The surface that this nanobody covered on its target, a 4,5-dioxygenase from Pseudomonadota, consisted of one face of a helix, the end of a second helix and an adjoining loop. All structures and binding effects described here were computed rather than measured, so however reasonable they seem, they remain predictions.

The target sequence was: MSTRSTNTIQSWHAHVYFDAASRDAAWALRQIIEHALGATIELGRFHERPVGPHPQWSYQIAFTPAHFAEIVSWLTLNHGALDVFIHPNTGDSLSDHRDGALWIGQSYELKLGVFSG

The starting nanobody was: QVQLVESGGGVVQPGRSLRLSCAASGFIRGILYTGWYRQAPGKQRELVASIIIKSGGTNYADSVKGRFTISRDNSKNTMYLQMNSLKPEDTAVYYCATLATLSFRFDFYWGQGTQVTVSS

In silico complex, binder last:
Amino acid sequence: MSTRSTNTIQSWHAHVYFDAASRDAAWALRQIIEHALGATIELGRFHERPVGPHPQWSYQIAFTPAHFAEIVSWLTLNHGALDVFIHPNTGDSLSDHRDGALWIGQSYELKLGVFSG
Amino acid sequence: QVQLVESGGGVVQPGRSLRLSCAASGFIRGILYTGWYRQAPGKQRELVASIIIKSGGTNYADSVKGRFTISRDNSKNTMYLQMNSLKPEDTAVYYCATLATLSFRFDFYWGQGTQVTVSS
Repeated sequence: MSTRSTNTIQSWHAHVYFDAASRDAAWALRQIIEHALGATIELGRFHERPVGPHPQWSYQIAFTPAHFAEIVSWLTLNHGALDVFIHPNTGDSLSDHRDGALWIGQSYELKLGVFSG
Repeated sequence: QVQLVESGGGVVQPGRSLRLSCAASGFIRGILYTGWYRQAPGKQRELVASIIIKSGGTNYADSVKGRFTISRDNSKNTMYLQMNSLKPEDTAVYYCATLATLSFRFDFYWGQGTQVTVSS
């Protein structure tokens, strides 16, 4: 048995979670994220409904391993009242979401069934 | 506790201008973002204009681009919405909102709203 190499991580996603009550706060933070980090990230669509494995409304922040320390540090300090789900992308989506999950703030039970099929 | 106080609303004829003000008070450690929102009868509240305080970056709803301008007074916790070439469809309650911190983390705060009515 051997440890897994970190070079299998092709990218990272962070998902900022929100709901109907926090929608405007989440949008405000998204604007700040774009201005502060926009050169190093790719922002996904602002989903006003649960999509994929996410049990909350959300938007995605995609970034490379080279920027992990900067992006995760920034989110740790600046997420406010919003919760953030972070996972690697290794090519094994189920393991990435189940076993590789990082949480800033409250954690949630993911809808992992989307990966079974 | 952050308090946001809007002023400058009123009744005006189409084509006229109004300037809304939003004054923030309380024990505020920092303001990151201010937005002007509006809600017309029977409609959802919508973002009209926003500004990121540190960078000065602005965003506008398509329906107001070229007519409305958001700005701030650097020496005060006061934000403005200059509304030119007003149309009947701009009739709404206008709210300012801000992402600000008092102590531990950023929270989102709303004002009470100010009525803008555009009618002939």

Numbering ran sequentially along each chain, with no antibody scheme applied. Each variant was compared with the template, meaning the best design up to that point.

Mutating the binder's Arg105 to Ser, in the third antigen-binding loop (CDR3), was predicted to impair binding. The arginine had rested against Gly80 in the target's loop, and with serine the nanobody could not be placed reliably. Glycine leaves the backbone exposed, and a long side chain may have reached that surface where a short one could not.

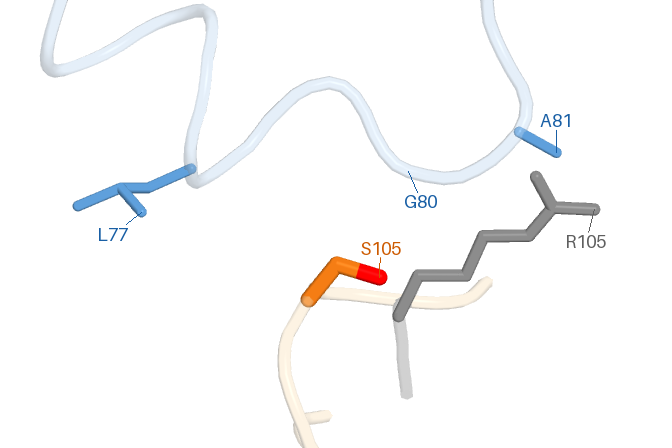
Binder Arg105 to Ser is shown beside target Leu77, Gly80 and Ala81, with the old side chain gray, the new one orange and the target's residues blue. Here and below, any dashes link polar atoms that lie close in one sampled model; the text follows the consensus of the predictions, so the two can differ.

A variant combining Ile52 to Asn in CDR2 with Phe106 to Ser in CDR3 ranked far worse. Ile52 had lain across the target's Gln31, Ile32 and His35, while Phe106 had met its Asn78. No dependable binding arrangement emerged. Both mutations replaced hydrophobic side chains with polar ones, probably weakening the packing, but their effects could not be separated.

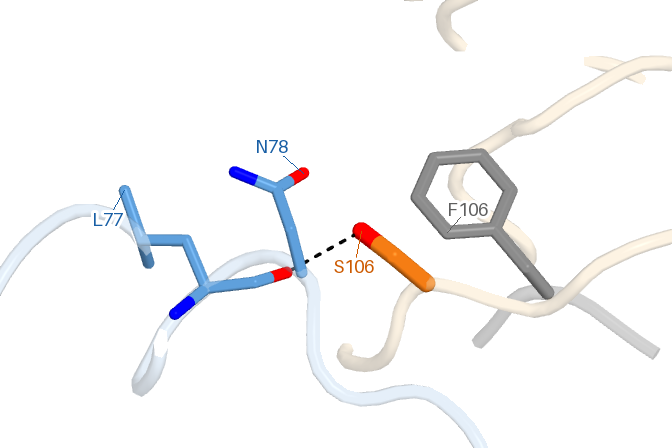
Binder Phe106 to Ser is shown with target Leu77 and Asn78.

Ile52 to Asn, now paired with Ser55 to Thr in the same loop, was strongly disfavored by the calculation. Ser55 had only grazed the target's His35, and the variant's position was again uncertain. The shared mutation cast suspicion on Asn52, whose amide would be costly to bury against the target's Ile32, although it was never tested alone.

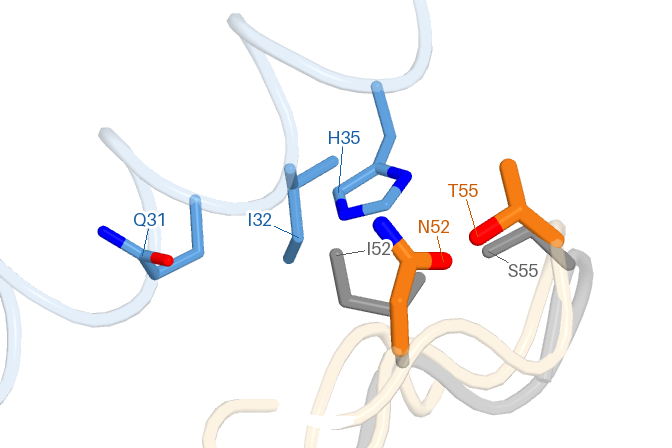
Binder Ile52 to Asn and Ser55 to Thr are overlaid on the template's pose, near target Gln31, Ile32 and His35.

Together, Leu32 to Trp in CDR1 and Phe106 to Arg were predicted to be very damaging. The binder's Leu32 had touched the target's Ile32, and Phe106 its Asn78. The variant gave no trustworthy complex to inspect, so the added bulk, the new charge or both could have been responsible.

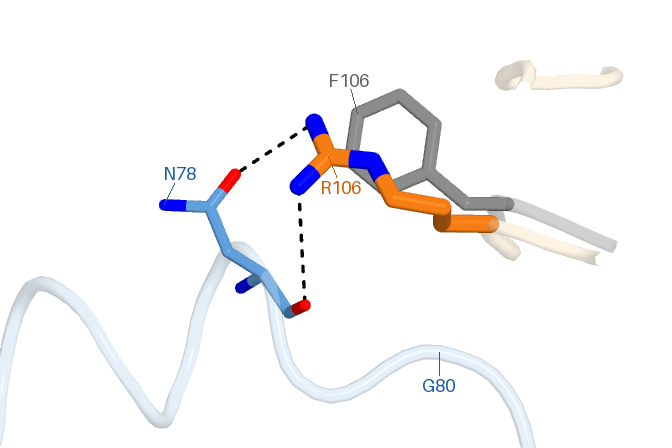
Binder Phe106 to Arg appears beside target Asn78 and Gly80.

The calculation favored Ser55 to Tyr, and this variant became the template. Where serine had scarcely reached the target's His35, tyrosine lay against both His35 and Ala36. The larger side chain presumably covered enough extra helix to offset a lost contact between the binder's Tyr33 and the target's Gln31.

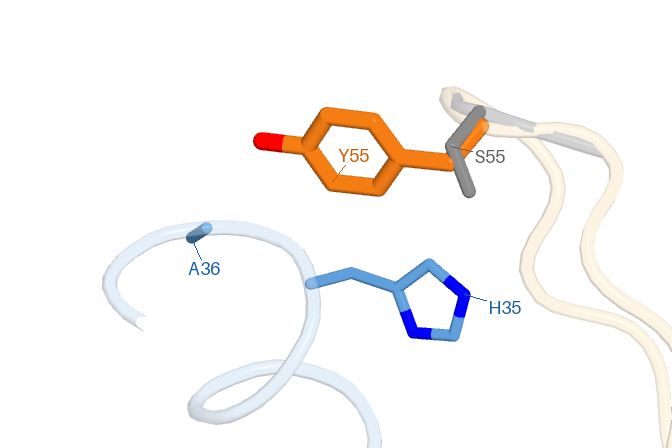
Binder Ser55 to Tyr is drawn with target His35 and Ala36.

Leu99 to Gln, in CDR3, ranked worse. Leucine had made only glancing contact with the target's Leu29 and Ile32. Glutamine settled against Ile32, but the binder's Ile52 lost its contact with that same residue. An amide may have been a poor exchange for hydrocarbon on this nonpolar patch.

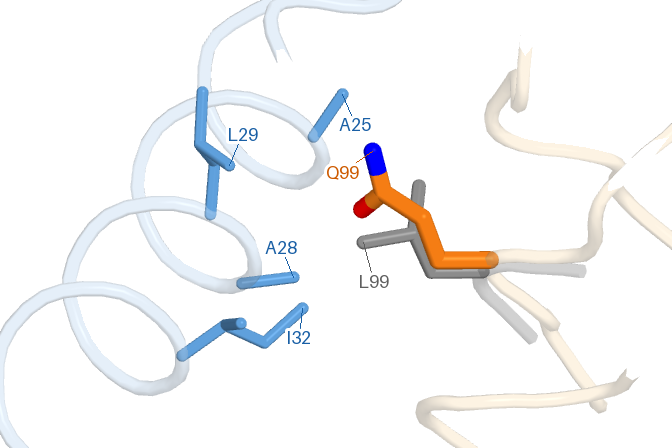
Binder Leu99 to Gln is shown among target Ala25, Ala28, Leu29 and Ile32.

With Leu99 to Tyr, the nanobody was predicted to bind more tightly. Tyrosine pressed against the target's Leu29 and Ile32 and hydrogen bonded to the backbone of its Asn78, His79 and Gly80. A ring tipped with a hydroxyl seemed well suited to a hydrophobic patch bordered by free backbone groups. Tyr99 joined Tyr55 in the template.

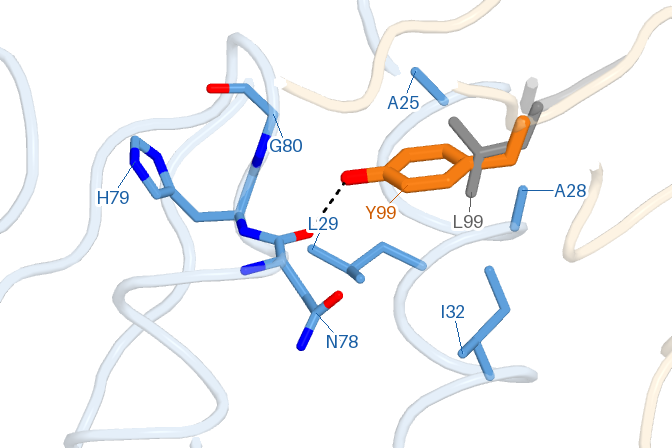
Binder Leu99 to Tyr is shown among target Ala25, Ala28, Leu29, Ile32, Asn78, His79 and Gly80.

Phe108 to His, also in CDR3, was predicted to impair binding severely. Phenylalanine had spanned the target's Asp24, Ala25 and Ala28, whereas histidine kept only Ala25. The binder's Arg105 also lost contact with the target's Ala81. Alanines leave a shallow, nonpolar helix surface, which probably suited the phenyl ring better than the smaller, polar imidazole.

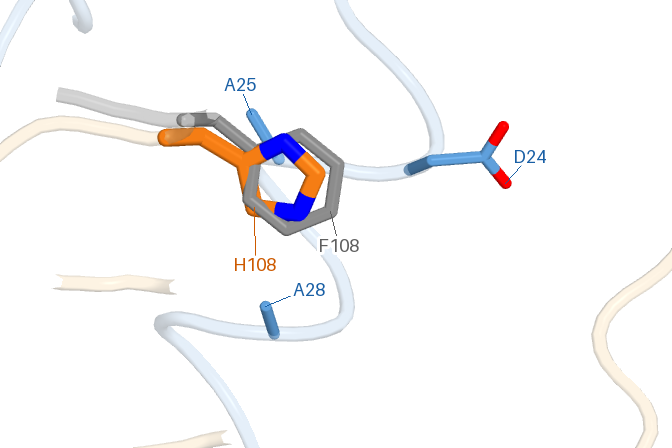
Binder Phe108 to His appears with target Asp24, Ala25 and Ala28.

Phe106 to Tyr was predicted to be tolerated, ranking about level with the template. Either ring leaned on the target's Asn78, suggesting that the added hydroxyl had little to do. The template kept phenylalanine.

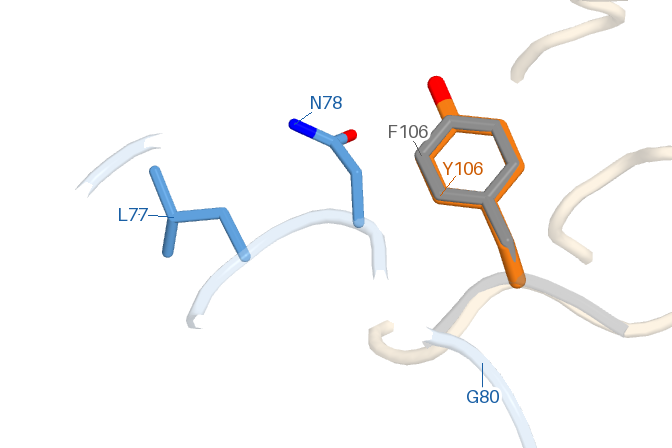
Binder Phe106 to Tyr is drawn beside target Leu77, Asn78 and Gly80.

Changing Tyr99 to Arg made the design rank far worse. Tyrosine had linked the target's Leu29 and Ile32 with the backbone from Asn78 to Gly80, and arginine yielded no convincing complex. Although arginine can donate hydrogen bonds, burying its charge beside those hydrophobic residues was probably costly.

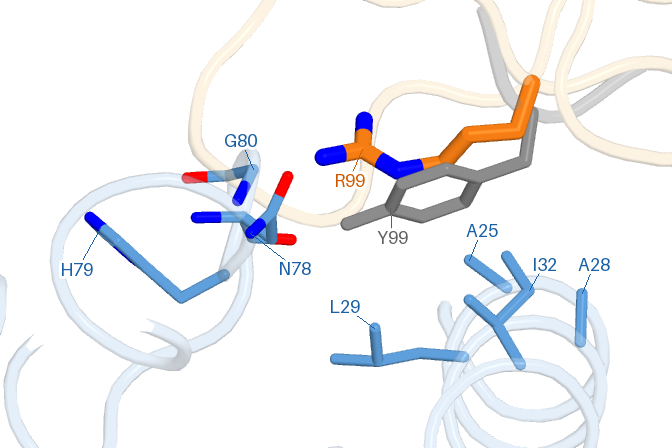
Binder Tyr99 to Arg is overlaid on the template's pose, among target Ala25, Ala28, Leu29, Ile32, Asn78, His79 and Gly80.

The variant with Tyr33 to Leu, in CDR1, was predicted to bind more weakly. Leucine still met the target's Ala28 and Ile32. Elsewhere, the binder's Gln44 gained a hydrogen bond to the target's Arg23, and the binder's Tyr55 reached the target's Ile32 and hydrogen bonded to its Trp74. These contacts did not explain the decline.

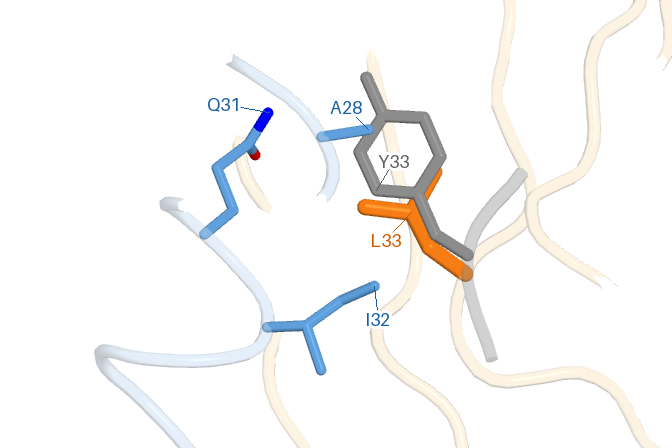
Binder Tyr33 to Leu is shown with target Ala28, Gln31 and Ile32.

Tyr33 to Trp left the ranking essentially unchanged and was not carried forward. Tryptophan covered the target's Ala28 and Ile32 as tyrosine had, and both it and the binder's Ser50 gained hydrogen bonds to the target's Gln31. Such bonds often just replace bonds to water, which may be why they brought no clear benefit.

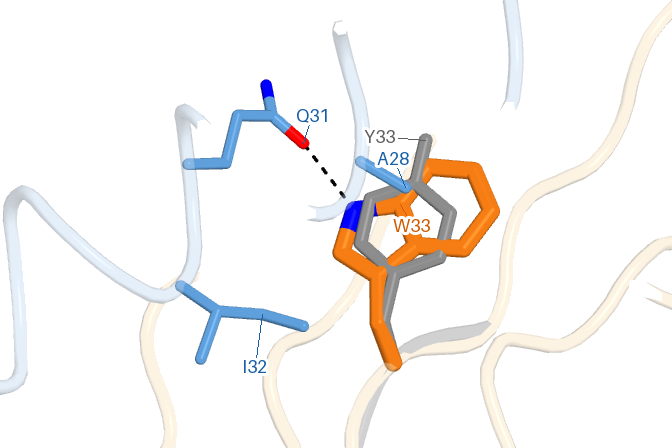
Binder Tyr33 to Trp is shown with target Ala28, Gln31 and Ile32.

The mutation Tyr55 to His was predicted to be neutral, so the template stayed the same. Histidine kept the contact with the target's His35 but gave up Ala36, implying that reaching Ala36 was not essential.

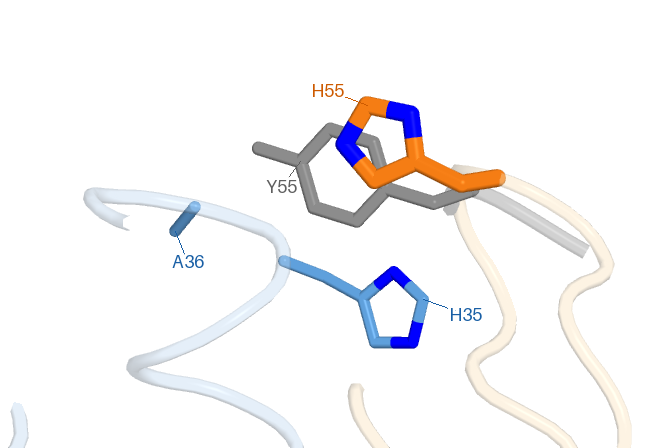
Binder Tyr55 to His appears beside target His35 and Ala36.

Combining Leu32 to Tyr with Tyr55 to Ala was predicted to be advantageous, and both entered the template. The binder's Tyr32 only brushed the target's Ile32, and Ala55 retained His35 but not Ala36, so the mutated positions themselves made less contact. Elsewhere, the binder's Tyr33 regained the target's Gln31. Tyr99 exchanged its hydrogen bonds to the target's Asn78, His79 and Gly80 for bonding to the backbone of Ala25, against which it also packed. The gain may have come from this resettling of the interface, and neither mutation could be credited alone.

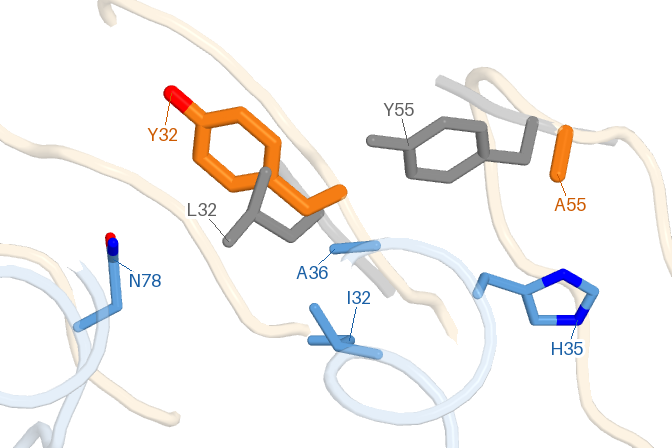
Binder Tyr55 to Ala and Leu32 to Tyr are drawn with target Ile32, His35, Ala36 and Asn78.

The calculation strongly disfavored Tyr33 to Leu together with Tyr99 to Phe. Tyr33 had covered the target's Ala28, Gln31 and Ile32, and Tyr99 its Ala25, Ala28, Leu29 and Ile32. The variant could not be positioned with confidence. Phenylalanine lacked the hydroxyl for bonding to the Ala25 backbone, but losing the ring at binder position 33 could also have accounted for the result.

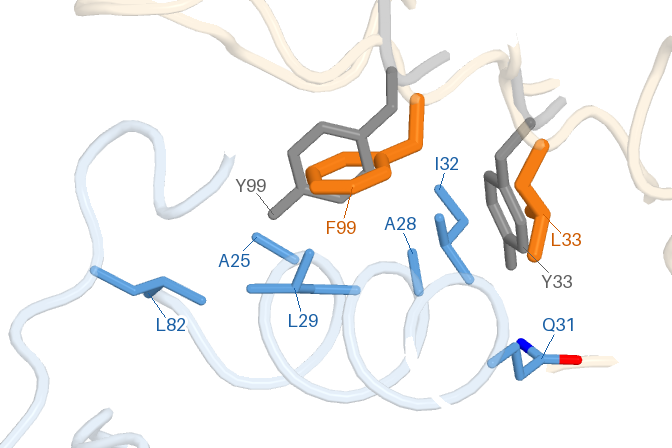
Binder Tyr99 to Phe and Tyr33 to Leu appear among target Ala25, Ala28, Leu29, Gln31, Ile32 and Leu82.

Tyr33 to Leu alone ranked far worse on this template. Leucine preserved the contacts with the target's Ala28, Gln31 and Ile32, yet the binder's Tyr99 lost its hydrogen bond to the Ala25 backbone. The ring at position 33 may have helped hold Tyr99 in its new arrangement, which would explain why the same mutation cost more here than before.

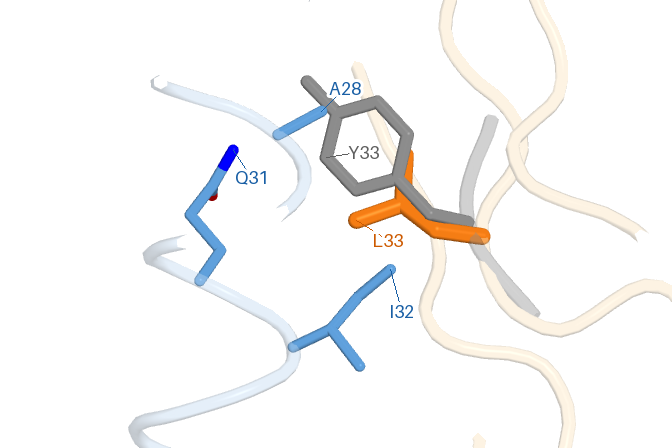
Binder Tyr33 to Leu is drawn beside target Ala28, Gln31 and Ile32.

A variant carrying Phe106 to His and Phe108 to Val was predicted to bind much more weakly. In the template, Phe106 touched the target's Leu29 and Asn78, and Phe108 its Asp24, Ala25 and Ala28. Without them, no reliable binding mode was found. Reduced nonpolar coverage was a likely cause, consistent with the earlier result at position 108, though each mutation's share was unknown.

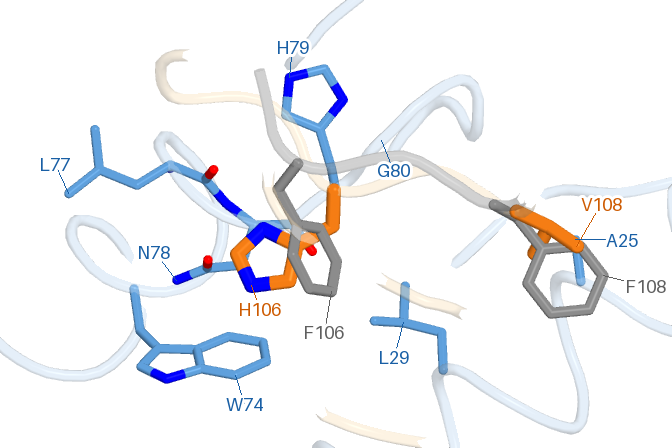
Binder Phe106 to His and Phe108 to Val are overlaid on the template's pose, near target Ala25, Leu29, Trp74, Leu77, Asn78, His79 and Gly80.

Tyr33 to Arg was predicted to be highly damaging. Tyrosine had sat over the target's Ala28, Gln31 and Ile32, and arginine left the nanobody's placement unresolved. A flexible, charged side chain was probably a poor substitute on this mostly nonpolar surface, where only tryptophan had matched tyrosine.

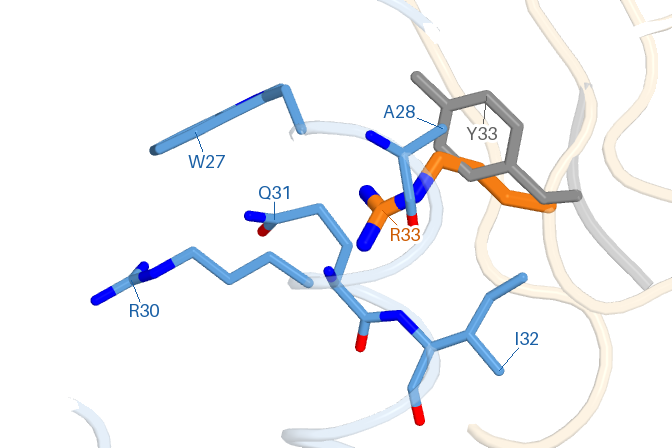
Binder Tyr33 to Arg is overlaid on the template's pose, beside target Trp27, Ala28, Arg30, Gln31 and Ile32.

The best design overall carried Leu32 to Tyr, Ser55 to Ala (by way of tyrosine) and Leu99 to Tyr. It ranked far better than the starting nanobody, and its interface was predicted with confidence.

Its sequence was: QVQLVESGGGVVQPGRSLRLSCAASGFIRGIYYTGWYRQAPGKQRELVASIIIKAGGTNYADSVKGRFTISRDNSKNTMYLQMNSLKPEDTAVYYCATYATLSFRFDFYWGQGTQVTVSS

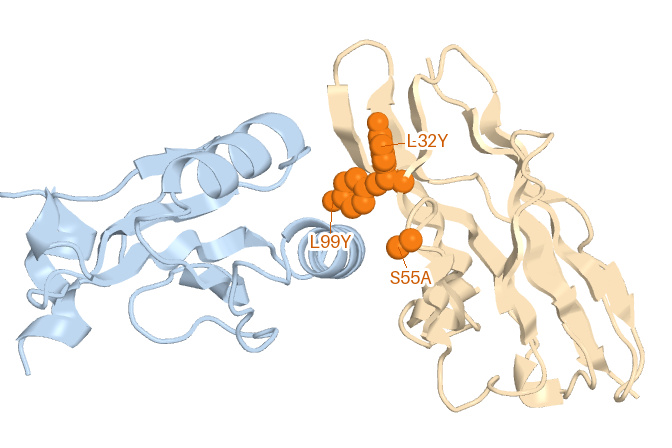
The whole final complex is shown with the target pale blue, the binder pale orange and the side chains that differ from the start as orange spheres.

Taken together, the predictions favored aromatic and hydrophobic side chains along the target's helix face of Ala25, Ala28, Leu29 and Ile32. On the binder, this meant tyrosine at 99 for packing and backbone hydrogen bonding, tyrosine or tryptophan at 33, and phenylalanine at 108. Phenylalanine or tyrosine at 106 suited the target's Asn78, and isoleucine at 52 seemed worth keeping, though that evidence came only from paired mutations. The binder's framework residues Tyr37 and Trp110 lay against the target's Asp24, and Arg45 formed a salt bridge with it, but none was varied. Binder position 55, beside the target's His35, was more permissive, with alanine favored in the company of Tyr32. The calculation disfavored arginine at 33 or 99, leucine at 33, glutamine at 99, histidine at 108 and shortening Arg105 to serine.